The binder covers a patch of strands and loops, edged by a helix, on a polyketide cyclase / dehydrase and lipid transport protein from Levilactobacillus. It is an antibody Fv with a heavy chain (HC) and a light chain (LC). All structures and binding effects here come from computation, not measurement.

Target sequence: MHQLLLTPERLSQWNPGIGTLTVRPNGWVITRSAPALNRYEILTVTATTRQVVYHSTEGRLTYLLRFDLTPQGGQTRVTEDLMLTRPVGRTLPLTLLAVNAKPAFQANLQRLAALLTKTVQ

Starting design: VH: DVQLQESGPSLVKPSQTLSLTCSVTGDSFTPVYWSWIRKFPGNRLEYMGFVRLYGIPYYNPSLKSRISITRDTSKNQYYLDLNSVTTEDTATYYCANLATGYWGQGTLVTVSA VL: DIVLTQSPATLSVTPGNSVSLSCRASQSVDRMLHWYQQKSHESPRLLIKYASTLESGIPSRFSGSGSGTDFTLSINSVETEDFGMYFCQQEESLHATFGGGTKLEIK

Computed backbone of the complex, before any changes:
């Protein structure tokens, strides 16, 4: 889990909406096909031993996505928190953007969980 | 606070290998990737490459036959090896995490006989 | 390699006045252009990322503009702490490159 989250090059394995993912010296450039709230974004990553935080900037939606990893009896509990950090514009409030964004992030988390149980060794 | 510190010899003879260590200290920060950058006399900066926690390191093509960037996560240390140095490799060497903007204070390495 | 040409090489300014520093790329780097400050005996400090995004903790008198090949760092009302070297850096390719720098000095 922790290693997979720290390897953004593998995002397409659990994020099917990614069109391109390109490594850069300061992070990763992600593009997506329409429809998508962020058709372009810059991803950077920070981490502790128990947390991984994705920082998305330079897209319409700026956000932090924090994964908390808790060991539980040989398994890992993963908790995902989404925080929208900047307004997309003045036409939509952040609460409405969160309603539209949360199902996509939850679906990706479910795919991540499925990927890991399929490959559990 | 996160602190980065480069260490290693300040003088290296031509044809030898320059070896530097970047030590990361501070709270439970786990670096995702680390870069090595050098500054030549005359203020020219050169990006040398990076290593990630997981994955193949990236090297500047002009250096790739001579450079190795490795890590030991249990020690929170990142290593630069530059083989077959010449006087043209005299520079101040920095380790950095470019995503967070943290840079070490730099270490001057002089290559001379 | 993508060459970044900074001008002027040296810029003398009286504190309180405003200045603009230029960075030109040999080919388009889109918005993948960053600005750093390096004072004497210090490590580089990130000021502006992706052409125009101000880094957290950097004073609002700094701003960046441009895209493609022409980029500008602006400092509104220069303060004495702003003197030093300024570098642009591109990350459009994995072969990141830096400009030659502009020295900002007191007039």
């Amino acid at each position: 889990m922790h290693q997979l989250l720290l390897t953004p090059e593998r995002l397409s394995q659990w994020n099917p909406g990614i069109g391109t993912l390109t490594v850069r010296p300061n992070g990763w450039v992600i593009t997506r096909s329409a429809p998508a709230l962020n058709r372009y974004e810059i991803l950077t990553v920070t981490a502790t031993t128990r947390q991984v935080v994705y920082h998305s900037t330079e897209g319409r939606l700026t956000y932090l996505l924090r994964f908390d990893l808790t060991p539980q009896g040989g398994q890992t509990r993963v908790t995902e928190d989404l925080m929208l950090t900047r307004p997309v514009g003045r036409t939509l409030p952040l609460t409405l953007l969160a309603v539209n964004a949360k199902p996509a992030f939850q679906a990706n988390l479910q795919r991540l969980a499925a990927l890991l149980t399929k490959t559990v060794q | 606070d996160v602190q980065l510190q480069e260490s290693g010899p300040s003088l290296v003879k031509p044809s030898q290998t320059l070896s530097l260590t970047c030590s990361v200290t501070g709270d439970s920060f786990t670096p995702v990737y680390w870069s090595w950058i050098r500054k030549f006399p005359g203020n020219r900066l050169e990006y040398m490459g990076f290593v990630r926690l997981y994955g193949i390191p990236y090297y500047n093509p002009s250096l790739k036959s001579r450079i190795s960037i490795t890590r030991d996560t249990s020690k929170n240390q990142y290593y630069l090896d530059l083989n077959s140095v010449t006087t043209e490799d005299t520079a101040t060497y920095y380790c950095a995490n470019l995503a967070t903007g943290y840079w070490g204070q730099g270490t001057l390495v002089t290559v001379s006989a | 390699d993508i060459v970044l040409t900074q001008s002027p090489a040296t810029l003398s300014v009286t504190p309180g006045n405003s200045v603009s520093l230029s960075c030109r790329a040999s080919q388009s780097v889109d918005r993948m252009l960053h600005w750093y400050q390096q004072k004497s005996h210090e490590s580089p400090r990130l000021l502006i990322k992706y052409a125009s995004t101000l880094e957290s903790g950097i004073p609002s008198r700094f701003s960046g503009s441009g895209s493609g090949t022409d980029f500008t760092l602006s400092i509104n009302s220069v303060e004495t702490e702003d003197f030093g070297m300024y570098f642009c850096q591109q990350e459009e390719s994995l072969h990141a490159t830096f400009g030659g720098g502009t020295k900002l000095e007191i007039k």

Numbering runs sequentially along each chain, and residues without an HC or LC label belong to the target. Each candidate modifies the best design so far, the incumbent, and is compared with it.

The first candidate is LC E91Q. The glutamate lies against P25 and N26, hydrogen-bonding to N26 and, through a backbone contact, to R24. Predicted binding is unchanged. Glutamine keeps these contacts, so the charge appears dispensable, although LC T53 loses its hydrogen bond to E58.

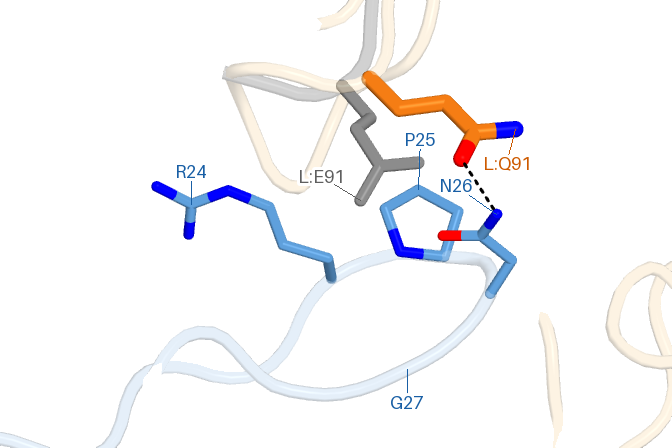
LC E91Q beside R24, P25, N26 and G27, with the old side chain gray, the new one orange and target residues blue. Here and below, any dashes link polar atoms that lie close in one sampled model; a bond that most other predictions lack is treated as absent in the text.

LC S93Y replaces a serine that only grazes P25. The candidate is level with the incumbent by the score. Tyrosine makes no more contact than serine, so its ring probably goes unused.

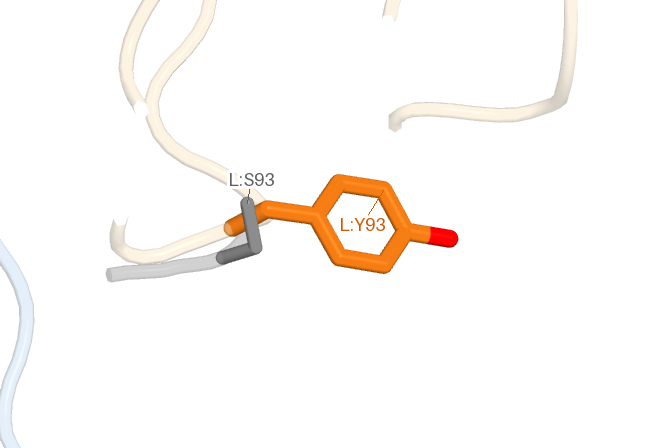
LC S93Y, with no target residue close enough to draw.

HC L98T + LC E91H changes a leucine resting on N26 and the glutamate bonded to R24 and N26. Binding is expected to stay about the same. Threonine hardly reaches N26, while histidine lies against P25 and N26 without either hydrogen bond, and LC M32 gains V29. Those bonds seem expendable, though gains and losses may cancel. The starting design remains the incumbent.

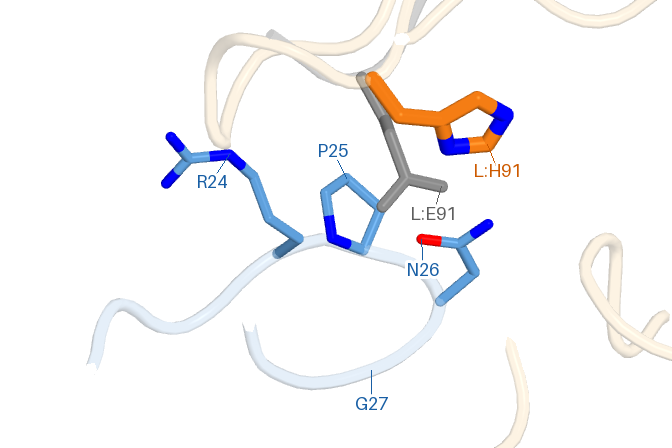
LC E91H with R24, P25, N26 and G27.

In HC T30L + LC E91L, the same glutamate is replaced along with a threonine whose backbone bonds to that of A47. This candidate is expected to be a stronger binder and becomes the incumbent. HC L30 keeps the backbone bond and adds contact with A47 and T48, while LC L91 sits against P25 and N26. LC M32 also reaches V29, and LC Y50 bonds to N26. Leucine may cover the proline without the cost of burying a polar group, but neither substitution is tested alone.

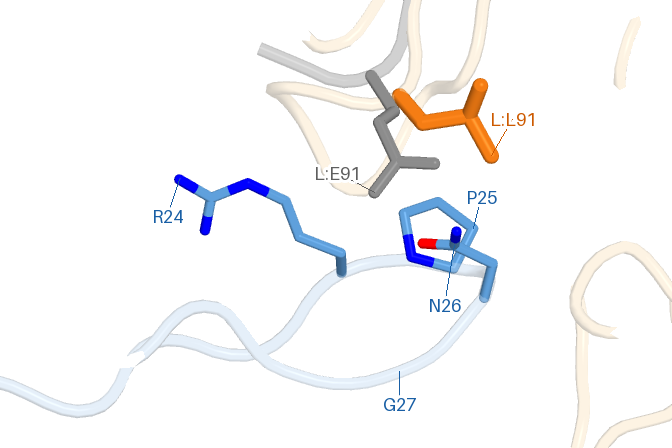
LC E91L with R24, P25, N26 and G27.

HC Y33F removes the hydroxyl from a ring lying against N26, G27 and W28. Predicted binding is stronger, and the substitution is carried forward. Phenylalanine keeps those neighbors and adds V23 and P25, while HC L53 meets L6. The tyrosine's starting hydrogen bonds to the N26 and G27 backbone are already absent in the design it is compared with, so a plain ring probably settles better into this largely nonpolar spot.

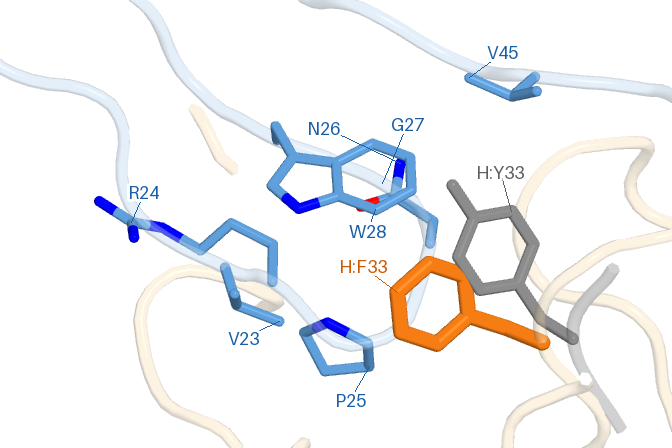
HC Y33F among V23, R24, P25, N26, G27, W28 and V45.

HC L30E puts an acid in place of a leucine whose one steady contact in the incumbent is the backbone bond to A47. The score does not separate the two designs. Glutamate keeps that bond, which suggests that the main chain matters more here than the side chain.

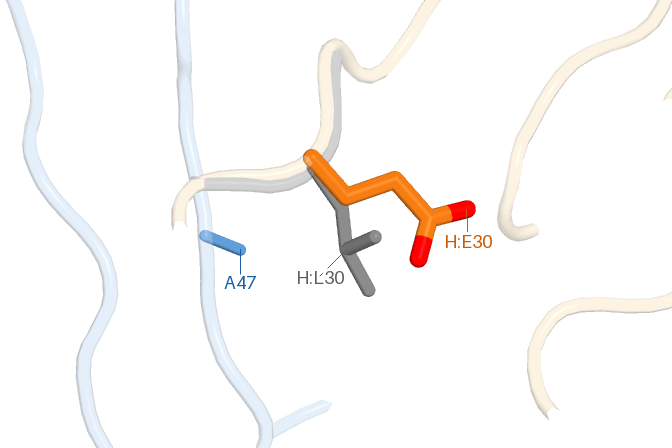
HC L30E next to A47.

HC S35Y + LC L94D alters a serine at the fringe of P25 and a leucine covering V23 and R24. The candidate is far inferior by the score. Tyrosine presses on P25 and bonds to its backbone, but aspartate gives up both of the leucine's contacts and only brushes P25. HC F33 also loses V23, HC F50 loses P25, and HC L98 loses N26. The large ring may displace the loop, the acid may strip away useful nonpolar cover, or both.

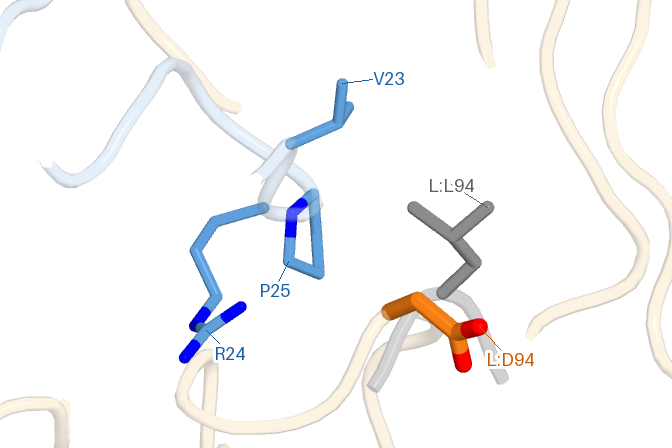
LC L94D with V23, R24 and P25.

HC V32Y + LC Y50G replaces a valine touching V45 and a tyrosine that bonds to N26 and rests on I42 and E58. Predicted binding is weaker. HC Y32 touches L6, W28 and V45 and bonds to the L6 backbone, whereas LC G50 makes no lasting contact. HC F33 loses N26, and LC R31 loses Y40. Emptying LC position 50 plausibly costs more than the new ring returns, though that ring could itself disturb the fit.

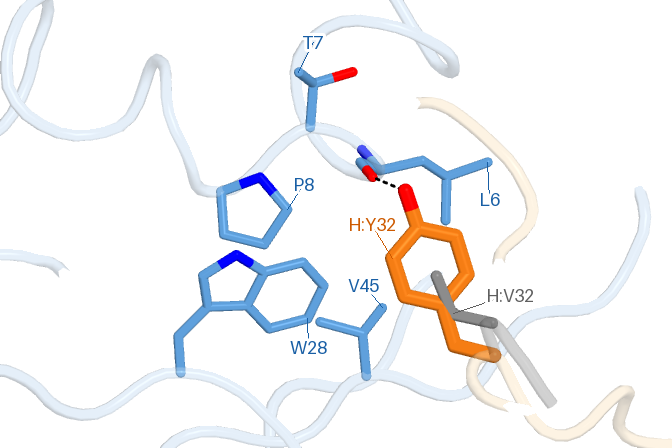
HC V32Y with L6, T7, P8, W28 and V45.

LC S93W returns to the serine at the edge of P25. The candidate is expected to bind much as the incumbent does. Even tryptophan only skims P25, so this side chain likely points away from the interface.

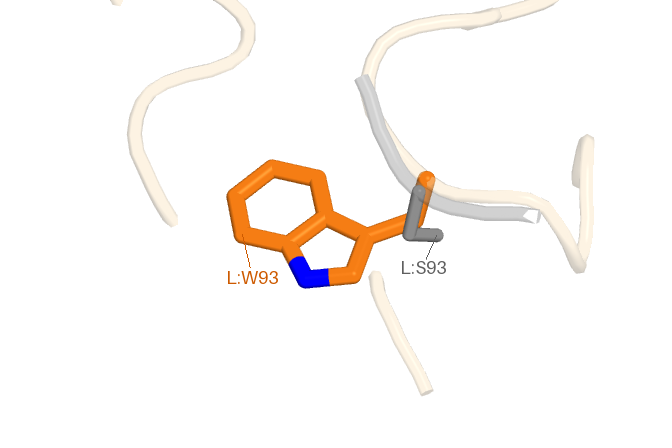
LC S93W, with no target residue near enough to appear.

LC M32F exchanges a methionine that contacts R24, V29 and I42. The result is a tie by the score. Phenylalanine holds V29 and I42 but drops R24. Other contacts shift in both directions: HC R52 gains W28, for example, while HC A99 loses T44. Either nonpolar side chain seems adequate against these strand residues.

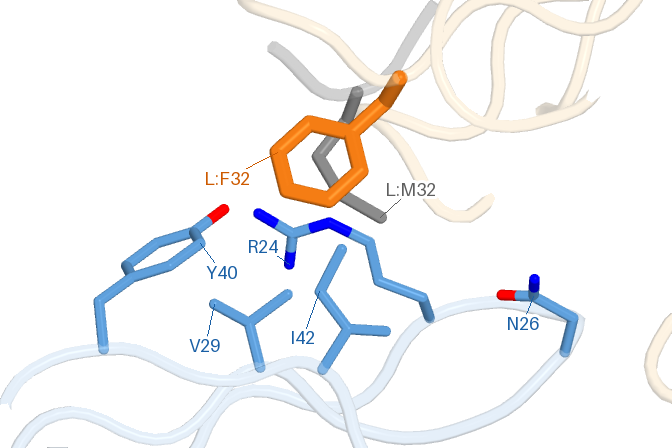
LC M32F with R24, N26, V29, Y40 and I42.

HC L30Y revisits the leucine whose backbone pairs with A47. Predicted binding holds steady. Tyrosine retains the bond and lies against A47 and T48, yet that extra contact brings no evident benefit, again pointing to a tolerant position.

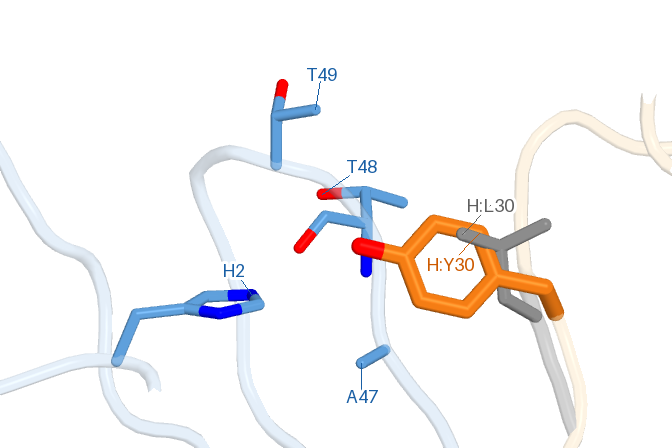
HC L30Y with H2, A47, T48 and T49.

LC S93N places an amide where serine makes its marginal contact with P25. No change in binding is expected. Asparagine comes only faintly into contact with R24 and P25, apparently too little to matter. New bonds from HC R52 to the L6 backbone and from the LC L91 backbone to R24 bring no net gain.

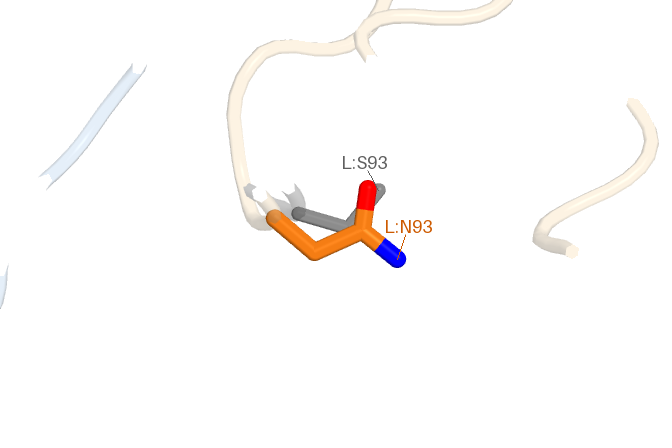
LC S93N, with no target residue within drawing range.

LC Y50T shortens the side chain that reaches N26, I42 and E58. The candidate is neither superior nor inferior by the score. Threonine loses N26 and I42 but touches and hydrogen-bonds to E58, which may compensate, while several HC contacts shift. The ring is therefore not essential in the model, and glycine could not supply this substitute bond.

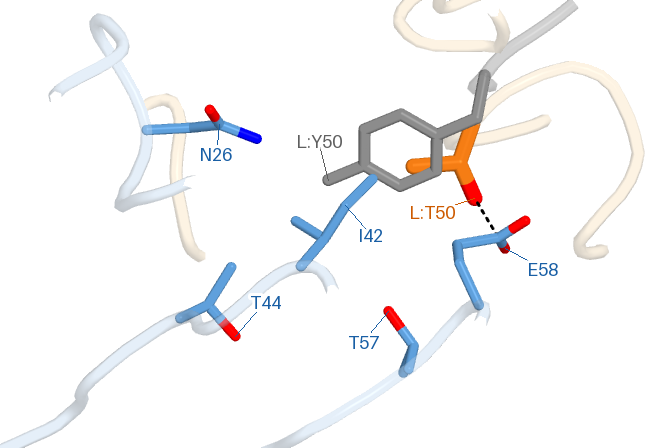
LC Y50T with N26, I42, T44, T57 and E58.

HC L98F + LC L91D changes two leucines, the first against N26 and the second against P25 and N26. This candidate is expected to be a weaker binder. Phenylalanine touches both residues, while aspartate keeps P25, makes a backbone bond to R24 and loses N26. HC Y47 gains P25, but LC A96 loses it and HC A99 loses N26. Burying a short acid may be costly, or the ring may crowd the loop; the pair does not distinguish these explanations.

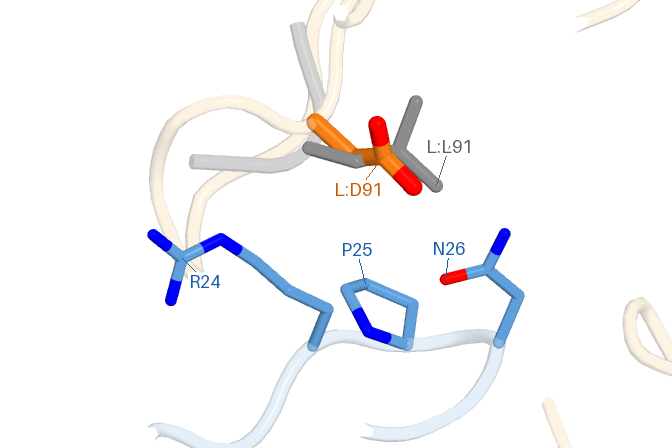
LC L91D with R24, P25 and N26.

HC Y54T replaces a tyrosine lying on Q3 and L6 of the helix. The candidate is superior by the score and takes over as incumbent. Threonine touches only L6, but HC V32 now reaches W28 and HC R52 bonds to the L6 backbone. The smaller side chain may let the heavy chain seat more closely. The HC R52 bond alone is unlikely to explain the gain, since it also appears with LC S93N.

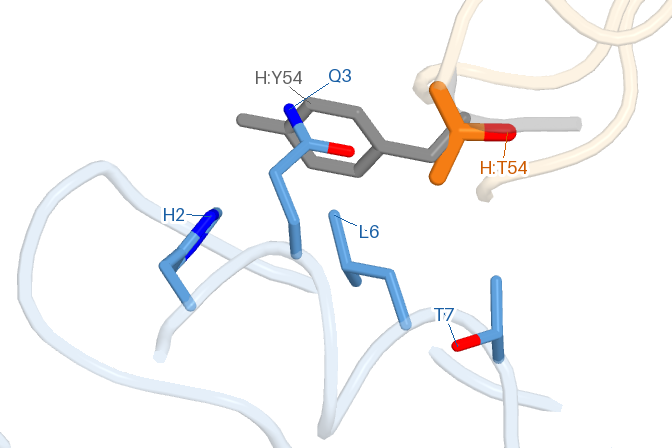
HC Y54T with H2, Q3, L6 and T7.

The best design overall carries HC T30L + HC Y33F + HC Y54T + LC E91L. Its interface is modelled with confidence, and its predicted binding is far stronger than that of the starting design.

Final design: VH: DVQLQESGPSLVKPSQTLSLTCSVTGDSFLPVFWSWIRKFPGNRLEYMGFVRLTGIPYYNPSLKSRISITRDTSKNQYYLDLNSVTTEDTATYYCANLATGYWGQGTLVTVSA VL: DIVLTQSPATLSVTPGNSVSLSCRASQSVDRMLHWYQQKSHESPRLLIKYASTLESGIPSRFSGSGSGTDFTLSINSVETEDFGMYFCQQLESLHATFGGGTKLEIK

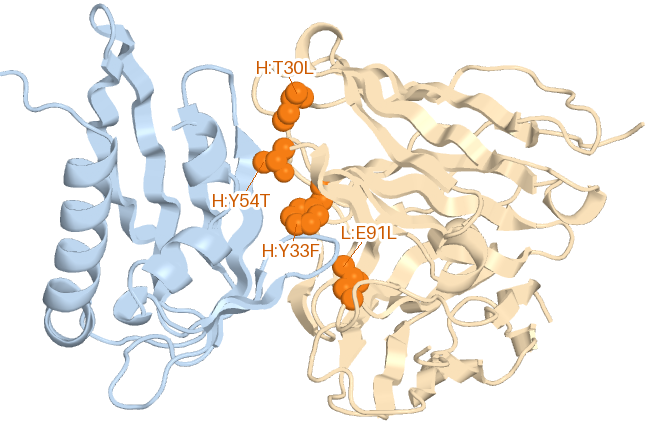
The final complex, with the target pale blue, the binder pale orange and side chains that differ from the start as orange spheres.

The predictions favor close, mostly nonpolar cover over V23 through W28. That means phenylalanine over tyrosine at HC 33, with HC F50, HC L98, LC L91 and LC L94 around the loop, although the support for these leucines comes from paired substitutions. At the helix they favor threonine over tyrosine at HC 54, beside the salt bridge from HC R52 to E9.

On the strands, the model accepts methionine or phenylalanine at LC 32, and tyrosine or threonine facing E58 at LC 50. HC 30 keeps its backbone bond to A47 with every side chain tried, and LC 93 offers little to gain. The combinations to avoid are those that add an aromatic ring at HC 35 or HC 98 while putting aspartate at LC 94 or LC 91, respectively, and tyrosine at HC 32 with glycine at LC 50. Each adds contacts in one place and loses them in others, and predicted binding is weaker.